The binder covers a long, largely hydrophobic surface formed by the helices of a phasin from Bacillaceae, a polyhydroxyalkanoate synthesis regulator. Leucines and isoleucines line this surface, with charged side chains along its edges.

The target: MRDRLKKGLALGIGLAVASKEQIEKTVEELVKKGELSQQESKEYMNELWKKAEETKGELDAKLQEKIKHVLADLNVATKDEVQVLEQRIRDLEAKLSKQD

The starting binder, 80 residues long: HKTRKERKFELLPELGDAFIELLKAVSNYYSVLIDLDAAVSSGASSEKVDSLSDAADDAEDDALEKFSNVQNTIPKIKNL

Co-folded model of the target and the binder:
């Protein structure tokens, strides 16, 4: 189950990044052909990225926080096993600190 | 009757809109995946887990469709 969450987040990132790159390349090619000015290109990209940021800002804080945590754990297959041990170590360290 | 430049001017907003729809579809997919993960972690009923699993499949398909829309708009612009 957690594996499906991690794979799904990776897919979504991949789709967004691939599309962003392809749009940038397409707009760059239009400028090189003289079919779009540098200023028109900048205005288009700025407006698009502004709208993208507004769209991301519509996510609630809890969703954004969980996405950040999953991204922090990005090296997923090997890291899951190590992280279980690391989390147990952190929990034990916290308990030892409180015992002083 | 439209010039080549006028058709590109119409297609660039279409490309941008397709990208925004992709971002919305990806965000929805993430929301369903997080709900599914929470339901499993909390021991929710098999009926709820199955429903969320189906919703996650549907959201994935929607994200892939929106991605396809971005991909399909690019050749229209390049081939004018």
């Amino acid at each position: 189950m957690r594996d499906r969450l991690k794979k799904g987040l990776a897919l979504g990132i991949g789709l967004a990044v691939a599309s962003k790159e392809q749009i940038e390349k397409t707009v760059e090619e239009l400028v090189k052909k003289g079919e779009l000015s540098q200023q028109e290109s900048k205005e288009y990209m700025n407006e698009l990225w502004k709208k993208a940021e507004e769209t991301k800002g519509e996510l609630d804080a809890k969703l954004q926080e969980k996405i950040k945590h999953v991204l922090a754990d990005l090296n997923v297959a090997t890291k899951d096993e190590v992280q279980v041990l690391e989390q147990r170590i952190r929990d034990l360290e916290a308990k030892l600190s409180k015992q002083d | 009757h439209k010039t080549r430049k006028e058709r590109k001017f119409e297609l660039l907003p279409e490309l941008g809109d397709a990208f925004i729809e992709l971002l919305k579809a990806v965000s929805n997919y993430y929301s369903v995946l997080i709900d599914l993960d929470a339901a499993v972690s909390s021991g929710a009923s098999s009926e709820k887990v199955d429903s969320l699993s189906d919703a996650a499949d549907d959201a994935e398909d929607d994200a892939l469709e929106k991605f396809s829309n971005v991909q399909n708009t690019i050749p229209k612009i390049k081939n004018l």

The binder's first helix supplies most of the contacts, and its second supplies the rest. Each variant is built on the best design so far, called the template, and compared with it. All structures here are computed, and every verdict on binding is a prediction from a modeled interface, not a measurement.

## F67L and I74L

In the binder's second helix, Phe67 rests on the target's Leu15 and Ala18, and Ile74 on its Gln22. Does binding survive F67L and I74L intact?

No, it is predicted to weaken. Leu74 keeps Gln22 and adds the target's Thr26, but Leu67 only grazes the target's Leu15 and Ser19. Losing the broad aromatic ring is a plausible cause, though the two mutations cannot be separated here.

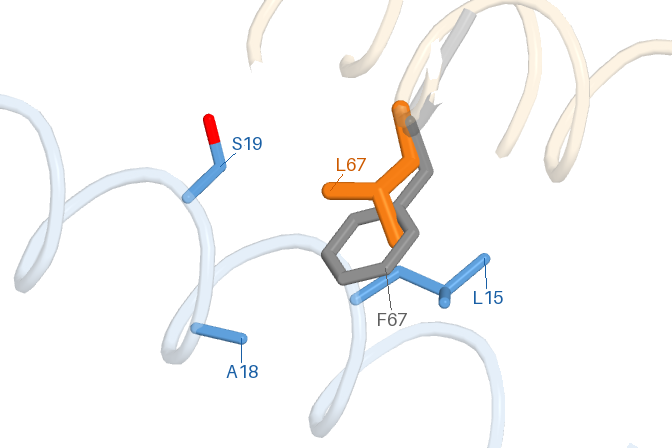
F67L beside the target's Leu15, Ala18 and Ser19, with the old side chain gray, the new one orange and target residues blue. Only one of the repeated predictions is pictured each time, with dashes for its possible hydrogen bonds; the text counts only contacts that most of the models share.

## S31V and I34V

In the first helix, Ser31 brushes the target's Leu63, while Ile34 lies against Leu63 and Lys66. Are S31V and I34V tolerated without loss of affinity?

Yes, predicted affinity is about unchanged. Val34 holds both of isoleucine's partners, so the missing carbon seems dispensable. Val31 finds no lasting contact. The template stays.

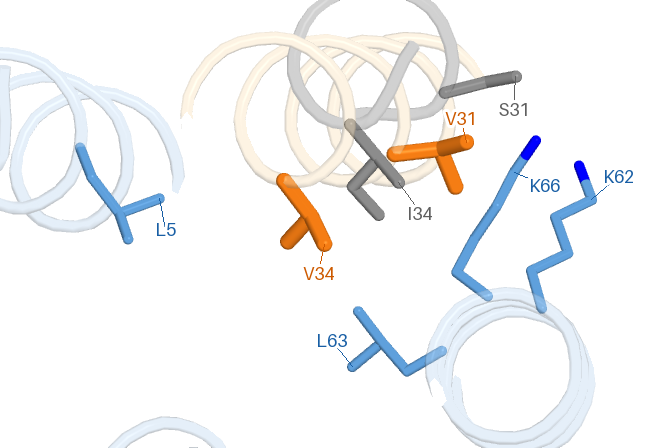
I34V and S31V with the target's Leu5, Lys62, Leu63 and Lys66.

## L22W

The binder's Leu22 sits against the target's Leu15. Would ordering L22W give me a better binder than I have now?

No, a far worse one, by prediction. Trp22 reaches the target's Leu15 and Ala16, but the binder's Phe19 loses Lys20 and Leu48, and its Val26 loses Gly12. The bulky ring probably pries apart a snug region, and new contacts farther along the helix do not compensate.

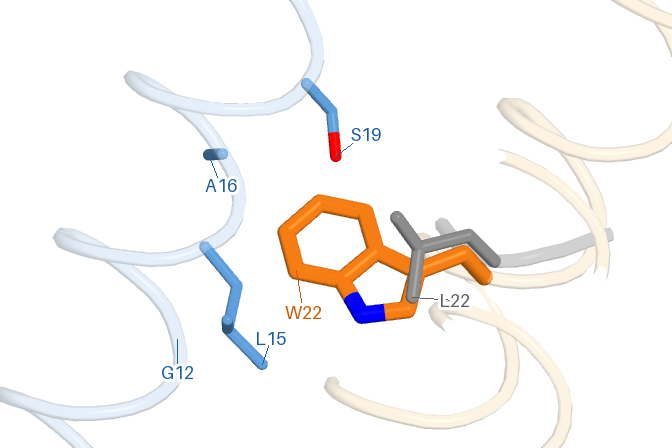
L22W with the target's Gly12, Leu15, Ala16 and Ser19.

## L12A and I74L

The binder's Leu12 nestles among the target's Leu30, Leu36 and Tyr44, with a backbone hydrogen bond to that tyrosine. Ile74 touches the target's Gln22. Would the variant with L12A and I74L bind weaker than the template, or stronger?

Much weaker, most likely. The model no longer places the binder reliably. Since the earlier variant with I74L still docked, suspicion falls on alanine, which would leave a hydrophobic pocket mostly empty.

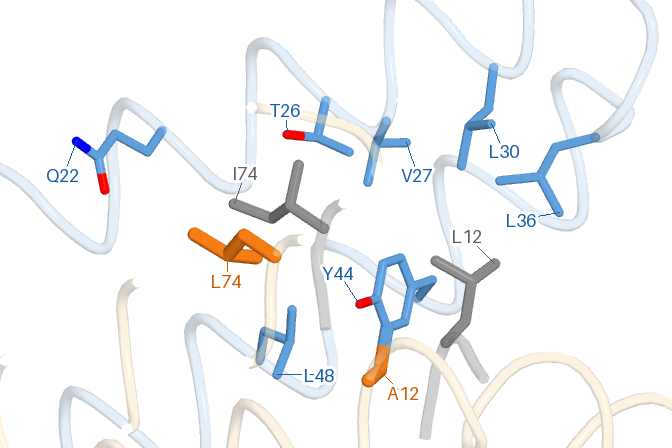
L12A and I74L with the target's Gln22, Thr26, Val27, Leu30, Leu36, Tyr44 and Leu48.

## R4H and L12Y

The binder's Arg4 forms a salt bridge with the target's Glu35, and Leu12 occupies the pocket beside Tyr44. How does the variant with R4H and L12Y compare with the template?

It falls short in predicted affinity. Tyr12 preserves leucine's contacts, but His4 has no stable partner, and the binder's Asp17 loses its salt bridge to the target's Lys51. Weaker charge pairing or a crowded pocket could each be responsible.

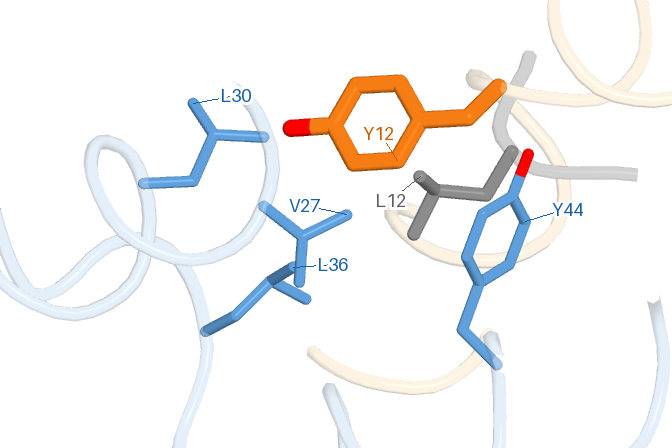
L12Y with the target's Val27, Leu30, Leu36 and Tyr44.

## L23E

The binder's Leu23 leans on the target's Ala52. Is L23E an improvement or a regression?

Neither: its computed binding is on par, and the template stays. Glu23 only skims the target's Ala16 and Lys56. Burying a charge is usually costly, so this position probably has some access to water.

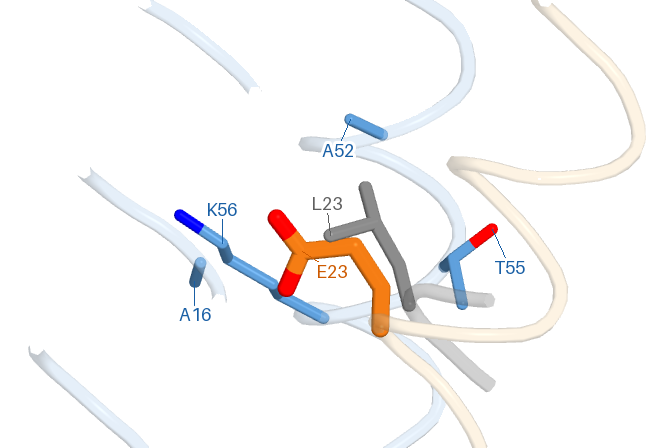
L23E with the target's Ala16, Ala52, Thr55 and Lys56.

## L15H and L33I

The binder's Leu15 touches the target's Ile23, and its Leu33 covers the target's Leu5 and Gly8. Does binding survive L15H and L33I intact?

No, it is predicted to weaken sharply, with no dependable binding arrangement. Histidine brings polarity to an oily contact, while isoleucine branches close to the backbone and may fit poorly over glycine. Either or both could be at fault.

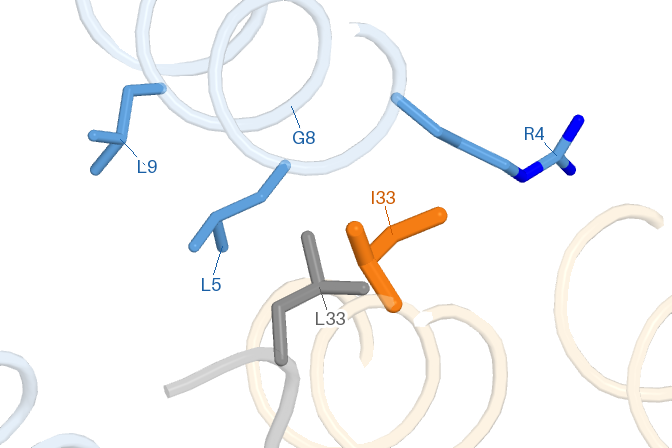
L33I with the target's Arg4, Leu5, Gly8 and Leu9.

## D57E

Asp57, in the binder's second helix, makes a salt bridge with the target's Arg4. Is D57E tolerated without loss of affinity?

Yes, modeled affinity holds about level, and the template is kept. Glu57 hardly meets that arginine, but salt bridges appear from the binder's Lys5 and Asp35 to the target's Glu40 and Lys66, respectively. These may offset the loss, or the original pair may matter little.

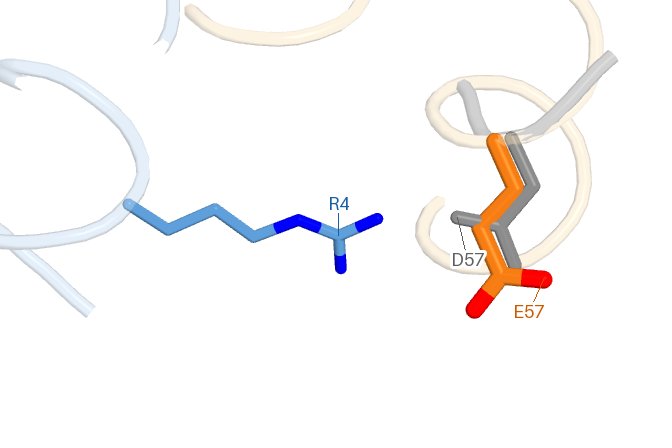
D57E with the target's Arg4.

## S27M

The binder's Ser27 lies against the target's Leu59. Would ordering S27M give me a better binder?

No, the prediction is an equivalent one, so serine stays. Met27 keeps Leu59 and extends to the target's Thr55 and Lys56. There seems to be room for a long side chain, but touching more residues brings no clear benefit.

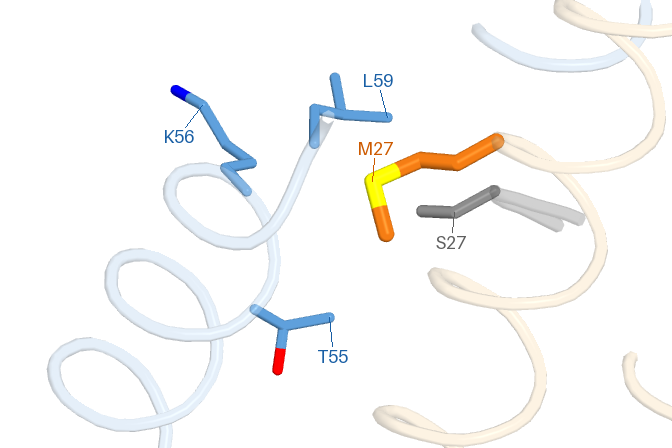
S27M with the target's Thr55, Lys56 and Leu59.

## L12T

The binder's Leu12 fills the pocket made by the target's Leu30, Leu36 and Tyr44. Would the L12T variant bind weaker than the template, or stronger?

Far weaker, by prediction, and its placement on the target becomes uncertain. This time the position is isolated. Threonine and alanine both accompany a loss of reliable docking, whereas tyrosine keeps the contacts, which suggests the pocket needs a sizable, mostly nonpolar side chain.

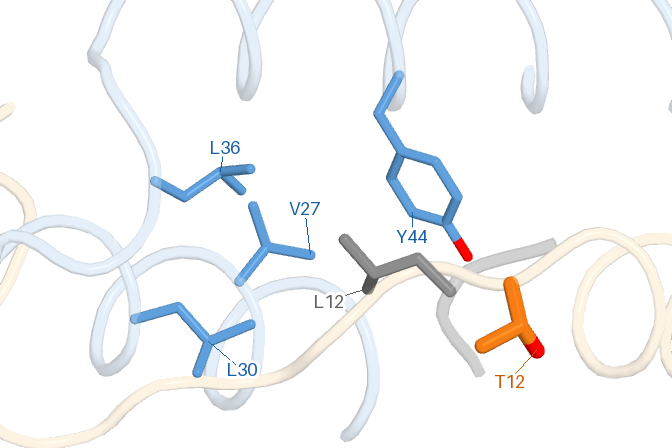
L12T, laid onto the earlier design's pose, with the target's Val27, Leu30, Leu36 and Tyr44.

## D37E

The binder's Asp37 touches the target's Arg2 and Leu5 and forms salt bridges with its Arg2 and Lys66. How does D37E compare with the template?

It outperforms the template in predicted affinity and takes its place. Glu37 gives up those salt bridges but still touches Arg2 and Leu5, and it hydrogen bonds to the backbone of Arg2. The binder's Ser31 now hydrogen bonds to Lys66. The extra reach may let this end settle more comfortably, although some contacts elsewhere are lost.

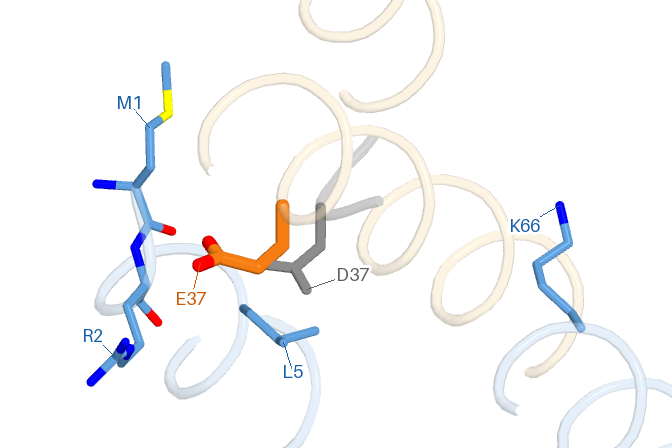
D37E with the target's Met1, Arg2, Leu5 and Lys66.

## L36G and F67L

The binder's Leu36 rests on the target's Met1 and Arg4, and Phe67 on the target's Leu15 and Ala18. Is L36G with F67L an improvement or a regression over the new template?

A regression in computed binding. Gly36 scarcely reaches Met1, and Leu67 again makes only glancing contact. Both mutations remove packing surface, and glycine also tends to loosen helices. F67L recurs in a weaker variant, but it has not been tested alone.

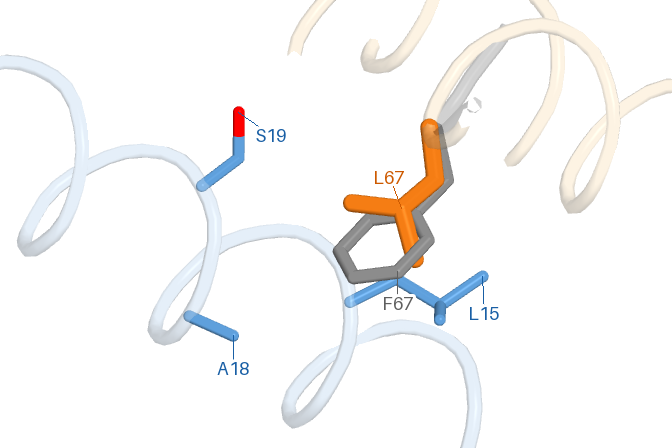
F67L with the target's Leu15, Ala18 and Ser19.

## S27R and D57E

The binder's Ser27 touches the target's Leu59, and Asp57 pairs with the target's Arg4. Does binding survive S27R and D57E intact?

No, the model has it weakening. Arg27 keeps Leu59 and gains a salt bridge to the target's Glu58, while Glu57 again drifts from Arg4. D57E alone was neutral on the earlier template, making arginine the likelier culprit. Since methionine was tolerated, the trouble may be its charge beside a hydrophobic patch more than its length.

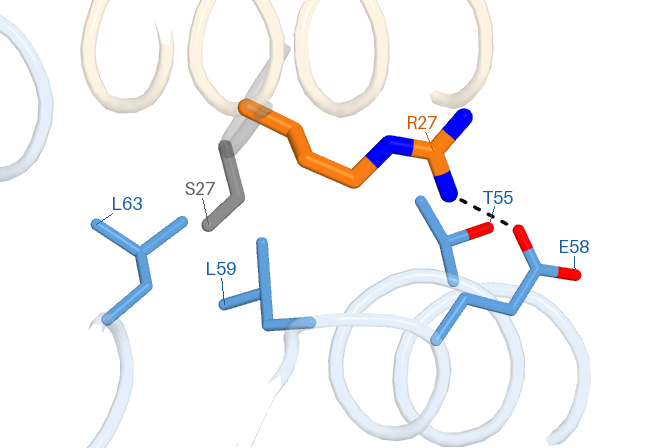
S27R with the target's Thr55, Glu58, Leu59 and Leu63.

## V40K

The binder's Val40 touches the target's Met1. Is V40K tolerated without loss of affinity?

Yes, with predicted affinity about the same, so the template stands. Lys40 makes only slight contact with Met1. At this edge of the interface, lysine can probably point into water at little cost.

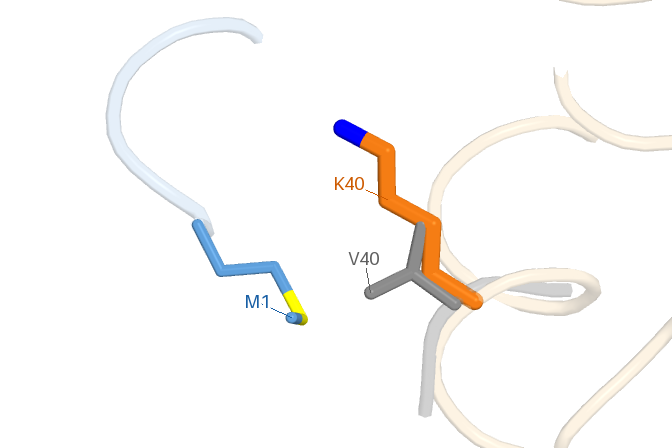
V40K with the target's Met1.

## K8L and K78L

The binder's Lys8 touches the target's Glu35 and Leu36 and hydrogen bonds to the Glu35 backbone. Lys78 forms a salt bridge with the target's Glu29. Would ordering K8L with K78L give me a better binder?

Yes, a better one by prediction, and it becomes the template. Leu8 settles against the target's Leu30 and Glu35. Leu78 lies on the target's Thr26 and Glu29, with a backbone hydrogen bond to Lys33. The binder's Lys5 also gains a salt bridge to the target's Glu40. Covering nonpolar surface may be worth more here than the lysines' exposed polar interactions, though neither mutation can claim the gain alone.

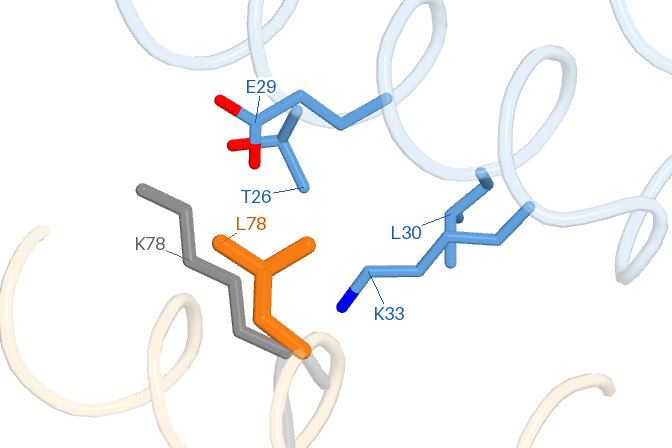
K78L with the target's Thr26, Glu29, Leu30 and Lys33.

## E37Q

In the current template, the binder's Glu37 lies against the target's Arg2. Would the E37Q variant bind weaker, or stronger?

Probably neither: the predictions are roughly equal, and glutamate stays. Gln37 touches the target's Arg2 and Leu5. Glutamine has the same reach without the charge, suggesting that length is what gives glutamate its advantage over aspartate.

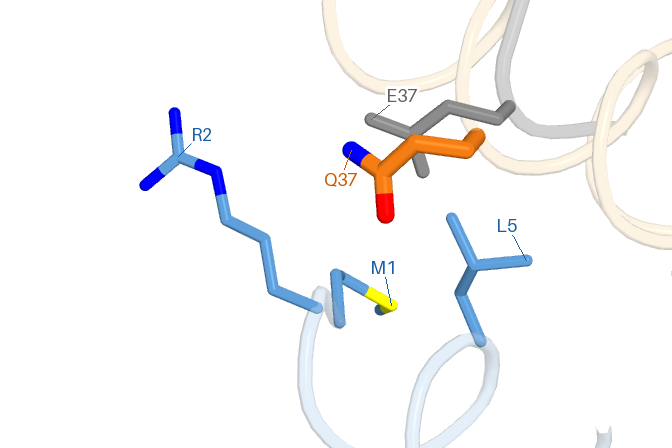
E37Q with the target's Met1, Arg2 and Leu5.

## What this target wants

The best design carries D37E, K8L and K78L, and it is predicted to bind far better than the starting binder, with a confidently modeled interface.

Its sequence: HKTRKERLFELLPELGDAFIELLKAVSNYYSVLIDLEAAVSSGASSEKVDSLSDAADDAEDDALEKFSNVQNTIPKILNL

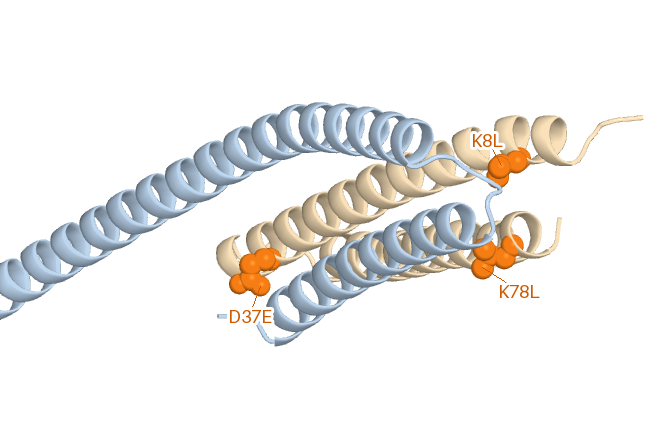
The final complex, with the target pale blue, the binder pale orange and side chains that differ from the start as orange spheres.

The predictions favor a closely fitted hydrophobic core. Binder position 12 needs a substantial side chain such as leucine in the pocket beside the target's Tyr44, and position 22 suits leucine far better than tryptophan. The binder's Phe19 and Tyr30 also make broad contacts, though neither is mutated here. Its Arg4, Leu15, Leu33, Leu36 and Phe67 look worth keeping, on the weaker evidence of paired mutations.

Toward the ends of the interface, the predictions favor leucines at binder positions 8 and 78 together, and glutamate or glutamine at 37. Positions 23, 31, 34, 40 and 57 accept the changes tried without a clear gain. The things to avoid are a small residue at 12, extra bulk at 22 and probably arginine at 27, where even a new salt bridge comes with weaker predicted binding.